The target is a putative hydrolase of the HAD superfamily from Bacillaceae.

Target sequence: MIKAILFDLDGTLLNRDPSVLHYIENQYQRLTEHVSHIPKEMYIRRFVELDNRGYVWKDKVFQQLVHEFNITGVTSEELLQDYIRNFKHYCVPFSNLIPTLEVLWEENITLGLITNGKGHFQMNNIRALGIEAFFETILISEWEGIKKPDPQIFEKALELLGVSPAESIFVGDHPENDMGEKRWLG

Starting minibinder sequence: MDIRRLAELLAELASMPDEDGEYPDRSNQVISFDGKVYELAPNREEIREALEAFIREYERRRRR

A model of the two together, with the target as the first chain:
């Protein structure tokens, strides 16, 4: 019997692609004074490329954009802080997110969240989606010092939820060309 | 909860387009159960097949 579900955040609960696009379109528009020498579509496309599906932290992305496009009048650190401060305002959920979590909760399925990312940044997005209260445990790799696919973070989640691997499923995403095996100590 | 009902809920989450319709269906989601991975991609037929495989494995393990 399945008693628990462990969810990933990005690409599973948070529809990251439109969220990223909405954020960076808004940033470009707000910072036109500093970035208008760059065609909007080129700036956005390059941000998305450098971001590498979220695998690259935005300090390096903005450092590269500032250098590559010769952006003056705003620093890469200021662009990073804009991202950190504002991304949560552009979080797009998948359309049945809340109803799905409500059904699982009503059916007494225990929920956990495991996400690789920066502590406060990920938590801000979880809160912006309005989903924090559904989860018995939330493990964010920066705060845990362990990240997926290390089995230890999955083992920790199962222990905190009081369930076995045979009673649990993980729902997440993985690289398109790699079906990433999640190893569970089971 | 009935495993088929659970699989149907997860299929809805995995396959729903943005209500605005501007982005393609996210096709990279997976279910991991007991060391096996079921890819919910790239289309609804293959998502259904993956979920049926998950259900078959779940039921097989319960009978042991």
């Amino acid at each position: 019997m399945i008693k628990a579900i462990l969810f990933d955040l990005d690409g599973t609960l948070l529809n990251r692609d439109p969220s990223v696009l909405h954020y960076i379109e808004n940033q470009y528009q707000r910072l036109t004074e500093h970035v208008s020498h760059i065609p909007k579509e080129m700036y956005i496309r390059r941000f998305v490329e450098l971001d590498n599906r979220g695998y690259v932290w935005k300090d390096k992305v903005f450092q590269q954009l500032v250098h590559e496009f010769n952006i003056t009048g705003v620093t890469s650190e200021e662009l990073l802080q804009d991202y950190i401060r504002n991304f949560k305002h552009y979080c797009v959920p998948f359309s049945n997110l809340i109803p799905t979590l409500e059904v699982l909760w009503e059916e007494n399925i225990t929920l956990g969240l495991i996400t690789n990312g920066k502590g406060h940044f990920q938590m801000n997005n979880i809160r912006a989606l309005g989903i924090e209260a559904f989860f018995e445990t939330i493990l964010i790799s920066e705060w845990e010092g362990i990240k997926k696919p290390d089995p230890q973070i999955f083992e920790k989640a199962l222990e905190l939820l009081g369930v076995s691997p045979a009673e649990s499923i993980f729902v997440g995403d993985h690289p398109e060309n790699d079906m990433g095996e999640k190893r569970w100590l089971g | 909860m009935d495993i088929r009902r659970l699989a149907e809920l997860l299929a809805e989450l995995a396959s729903m387009p943005d209500e605005d319709g501007e982005y393609p269906d996210r096709s990279n989601q997976v279910i991991s159960f007991d060391g096996k991975v079921y890819e919910l991609a790239p289309n609804r037929e293959e998502i259904r097949e993956a979920l049926e495989a998950f259900i078959r494995e779940y039921e097989r393990r319960r009978r042991r």

Every structure and effect on binding described here is computed, not measured in an experiment.

## Position 26

Q: What does changing the binder's loop residue Arg26 to His do?

A: Predicted binding is essentially unchanged, so the starting design remains the parent. Arginine rests against target Phe94, whereas histidine hydrogen-bonds to target Asp17, apparently an even trade.

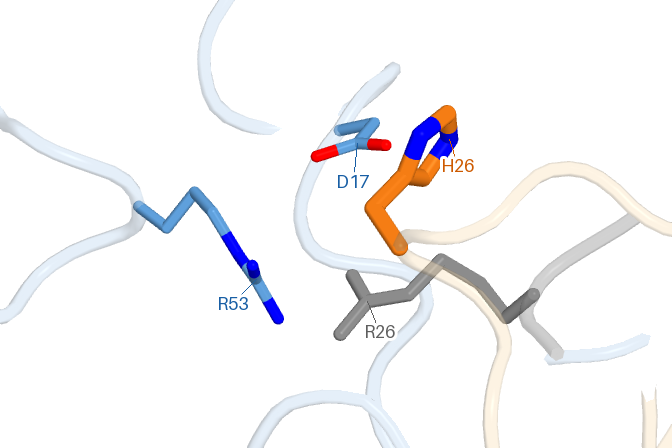
Arg26 to His, overlaid near target Asp17 and Arg53, with the old side chain gray, the new one orange and target residues blue. The close-ups each come from a single predicted structure, whose polar contacts are dashed; the discussion ignores those that don't recur across predictions.

## Position 19

Q: What about Glu19 to Asn, in the same loop?

A: This leaves predicted binding about the same, and the parent stays. Glutamate has no lasting partner, and asparagine only grazes target Asp17.

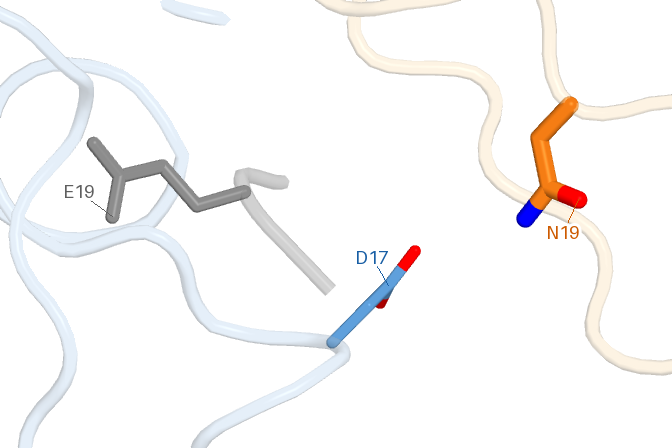
Glu19 to Asn, overlaid beside target Asp17.

## Positions 13 and 30

Q: How does a mutant combining Leu13 to Lys, in the first helix, with Val30 to Leu, in the first strand, fare?

A: Predicted binding is reduced, and both are dropped. Lys13 still touches target Phe7 and hydrogen-bonds to the target's Thr12 backbone, while Leu30 trades target His174 for Pro175. A charge beside Phe7 may be costly, but neither substitution is tested alone.

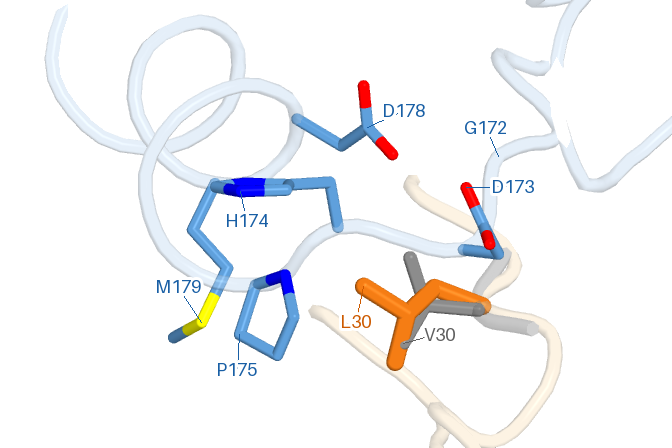
Val30 to Leu, with target Gly172, His174 and Pro175.

## Positions 1 and 32

Q: What follows from Met1 to His at the binder's N-terminus, with Ser32 to Trp in its first strand?

A: The pair reduces predicted binding and is discarded. His1 loses methionine's contacts with target Leu104, Glu107 and Ile109, while Trp32 adds packing against target Phe154 and Phe170. The loss may outweigh the gain, or tryptophan may be too bulky.

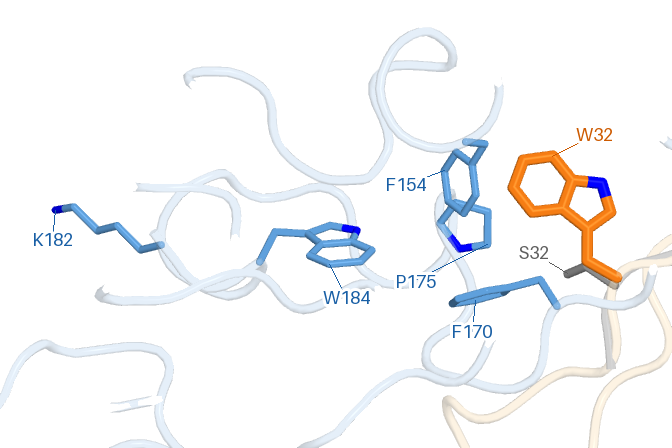
Ser32 to Trp, with target Phe154, Phe170 and Trp184.

## Position 35

Q: What is the effect of Gly35 to Ile, in the loop after that strand?

A: Predicted binding is sharply reduced. Glycine only brushes target Trp184, and the mutant cannot be placed reliably on the target. The loop may need a backbone shape that glycine allows and a branched residue resists.

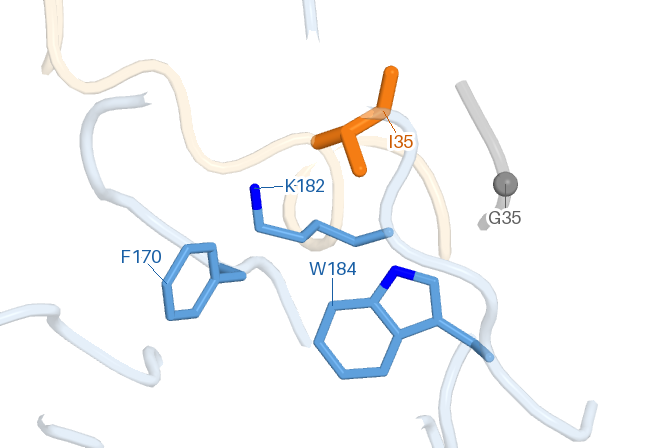
Gly35 to Ile, laid onto the parent's pose near target Phe170, Lys182 and Trp184.

## Position 54

Q: And Phe54 to Gln, in the second helix?

A: Predicted binding is greatly reduced. Phenylalanine lies against target Ile169, while the mutant yields no trustworthy bound arrangement. A polar amide probably cannot replace the ring's hydrophobic packing.

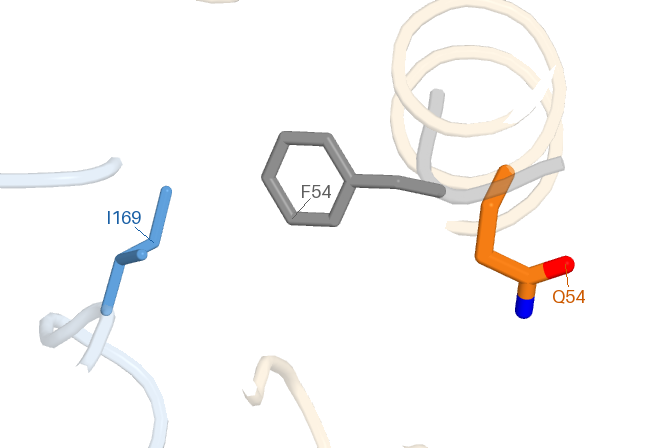
Phe54 to Gln, with target Ile169.

## Position 6

Q: How does the first helix respond to Leu6 to Trp?

A: Predicted binding is strongly reduced. Leucine touches target Ile2, whereas tryptophan reaches target Ile5 and Ile109. The binder shifts, and its Ile31 and Phe33 lose target Ile169, suggesting that the large ring pushes it out of place.

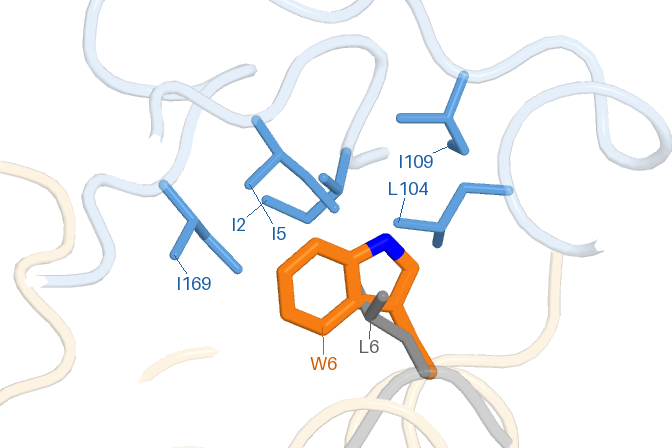
Leu6 to Trp, with target Ile2, Ile5 and Ile109.

## Position 19 again

Q: Does the loop substitution Glu19 to Thr make a difference?

A: Predicted binding is practically unchanged, and glutamate stays. Neither side chain holds a steady contact with the target. Taken with the asparagine result, this suggests the position contributes little.

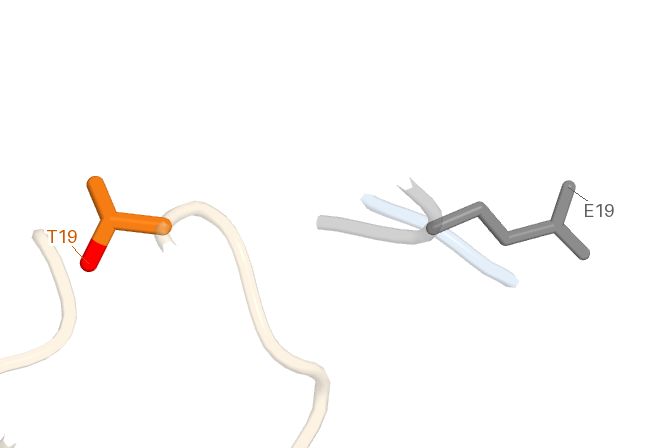
Glu19 to Thr, overlaid, with no target residue close enough to draw.

## Positions 6 and 23

Q: What if Leu6 to Trp comes with the loop substitution Tyr23 to Phe?

A: Predicted binding is reduced, so neither is kept. Trp6 retains target Ile2 and adds Ile5, Leu104 and Ile109, but binder Met1, Leu10 and Ile31 lose hydrophobic contacts, again suggesting crowding. Neither residue at position 23 steadily touches the target, so its contacts do not explain the milder loss.

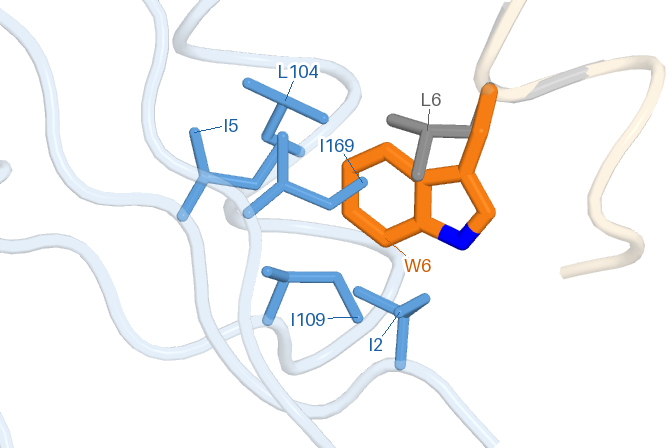
Leu6 to Trp, with target Ile2, Ile5, Leu104 and Ile109.

## Position 9

Q: What comes of Leu9 to Phe, in the first helix?

A: There is no clear change in predicted binding, and leucine stays. Both side chains meet target Val103. Binder Gln29 gains a hydrogen bond to target Thr12 while binder Leu10 loses target Phe7 and Val171, changes that may cancel.

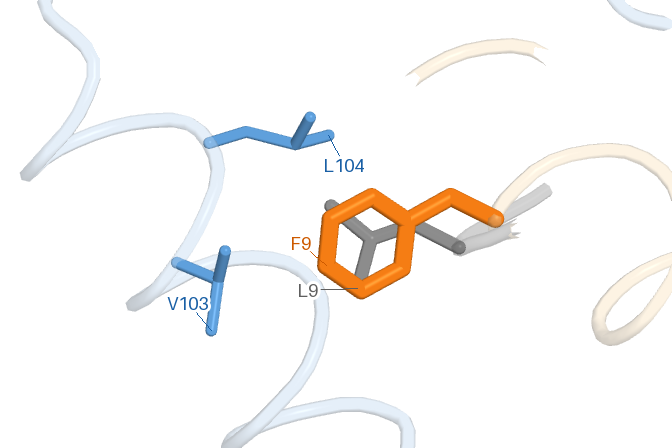
Leu9 to Phe, with target Val103 and Leu104.

## Position 13

Q: How about Leu13 to Phe, one helical turn along?

A: Predicted binding is improved, and this mutant becomes the parent. Leucine touches only target Phe7; phenylalanine also reaches Thr12 and Thr100, with a backbone hydrogen bond to target Asn96. The ring seems to fill this site more completely, although binder Met1 and Leu10 give up some packing.

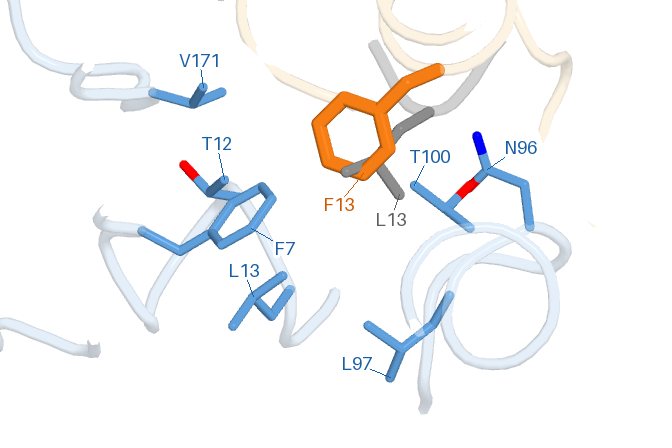
Leu13 to Phe, with target Phe7, Thr12, Asn96 and Thr100.

## Positions 26 and 32

Q: What do Arg26 to Asn in the loop and Ser32 to Ile in the strand do to the new parent?

A: They reduce predicted binding and are left behind. Asn26 loses arginine's packing against target Phe94 and its hydrogen bond to the target's Thr12 backbone. Ile32 gains packing with target Phe170 and Leu185. Unlike histidine earlier, asparagine finds no replacement partner, which may matter, though isoleucine could also contribute to the loss.

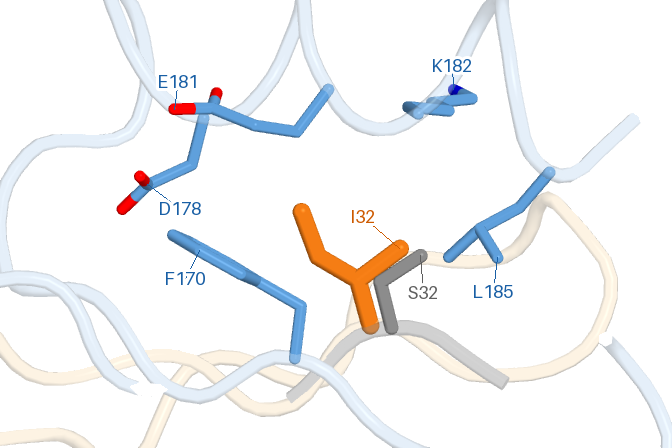
Ser32 to Ile, with target Phe170 and Leu185.

## Position 33

Q: What happens with Phe33 to Val, in the first strand?

A: Predicted binding is much reduced. The ring nestles against target Ile2, Ala166 and Ile169, which valine scarcely reaches. Hydrophobic character without sufficient size appears inadequate here.

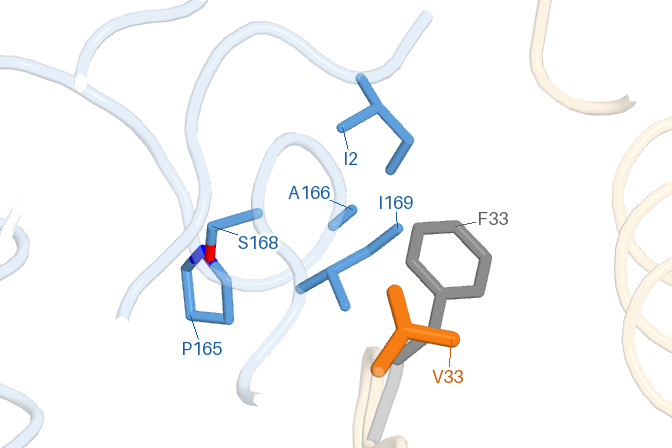
Phe33 to Val, with target Ile2, Ala166 and Ile169.

## Position 34

Q: And Asp34 to Leu, in the adjoining loop?

A: This reduces predicted binding severely. Aspartate sits against target Ala166, but leucine meets target Phe7 and Val171 with the binder docked differently. The substitution may disturb the loop or favor a competing, poorer arrangement.

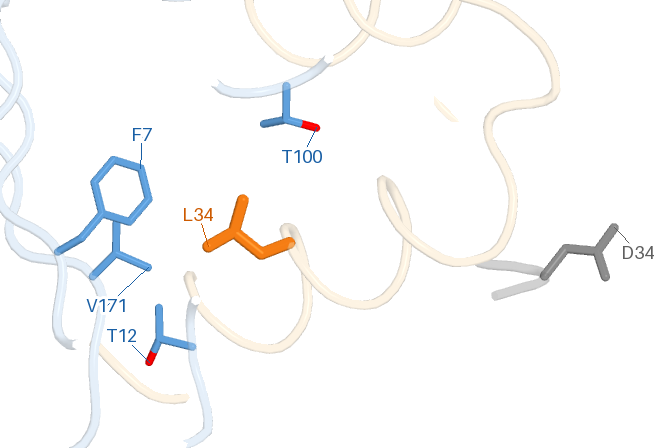
Asp34 to Leu, with the parent laid onto the new pose near target Phe7 and Val171.

## Position 9 again

Q: What does Leu9 to Pro do in the first helix?

A: Predicted binding is reduced. In the current parent, leucine spans target Thr100, Val103 and Leu104; proline keeps only Val103, and binder Phe13 loses target Phe7 and Thr12. Since phenylalanine is tolerated here, proline's short reach and tendency to distort helices are plausible causes.

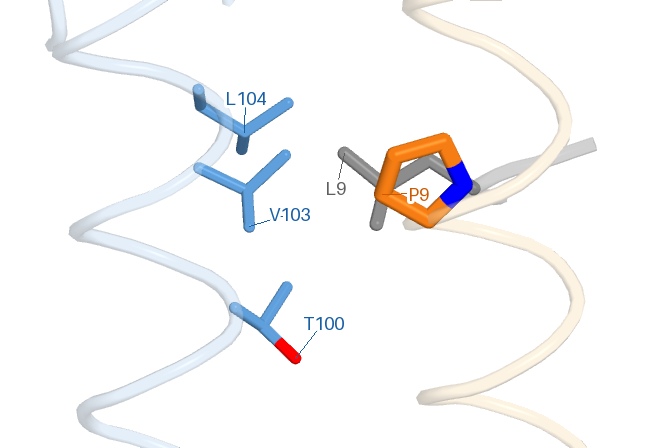
Leu9 to Pro, with target Thr100, Val103 and Leu104.

## Positions 30 and 32

Q: How do two strand substitutions, Val30 to Tyr and Ser32 to Met, fare together?

A: They improve predicted binding, and both join Phe13 in the parent. The backbone hydrogen bonds to target Gly172 and Phe170 persist, while Tyr30 adds packing against target Asp173 and Met32 against target Phe170 and Trp184. The longer side chains probably cover more surface without upsetting the strand pairing, though neither can be credited alone.

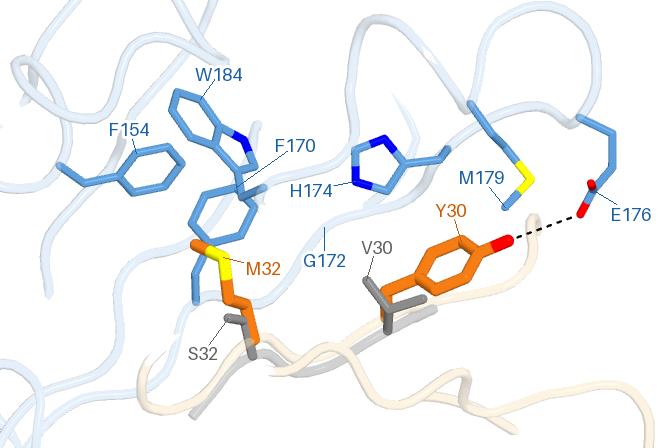
Val30 to Tyr and Ser32 to Met, with target Phe170, Gly172, His174 and Trp184.

## Position 62

Q: What results from reversing a charge in the second helix, Arg62 to Glu?

A: Predicted binding is effectively unchanged, so the parent stands. Arginine has no stable target contact, while glutamate hydrogen-bonds to the backbone of target Met1. Such a bond may gain little over bonding with water.

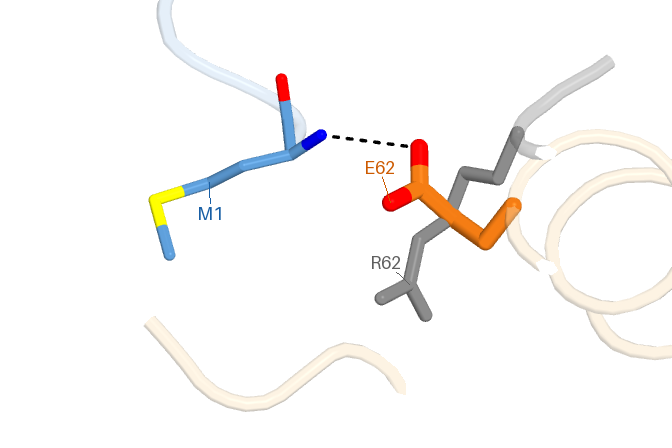
Arg62 to Glu, with target Met1.

## What the predictions favor

The best design carries Leu13 to Phe, Val30 to Tyr and Ser32 to Met, and its predicted binding is greatly improved over the start.

Final sequence: MDIRRLAELLAEFASMPDEDGEYPDRSNQYIMFDGKVYELAPNREEIREALEAFIREYERRRRR

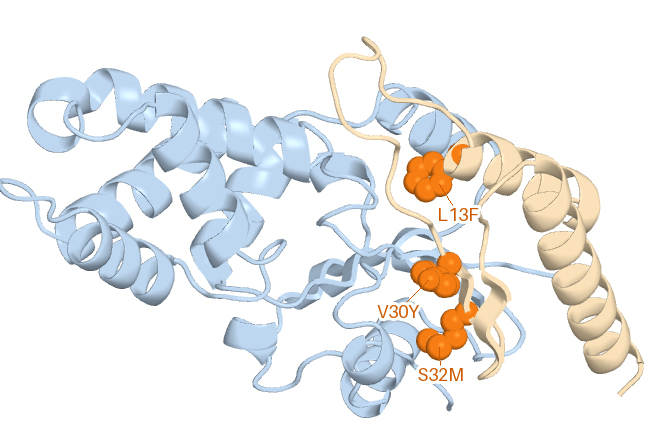
The final complex, with the target pale blue, the binder pale orange and the substituted side chains as orange spheres.

The predictions favor a hydrophobic face on the binder's first helix: leucine at 6 against target Ile2, leucine or phenylalanine at 9 against target Val103, and phenylalanine at 13 against target Phe7, Thr12 and Thr100. They also favor a strand whose backbone pairs with target Phe170 and Gly172, carrying tyrosine at 30 together with methionine at 32. The rings of binder Phe33 and Phe54, both against target Ile169, appear important, as do loop residues Asp34 and Gly35.

Binder positions 19 and 62 look permissive, and 26 accepts histidine. The predictions argue against tryptophan at 6, proline at 9, a small side chain at 33, a polar one at 54 and branched hydrophobic residues at 34 or 35. Lysine at 13 and losing the contacts of binder Met1 also look unfavorable, though that evidence comes from mutants with other changes.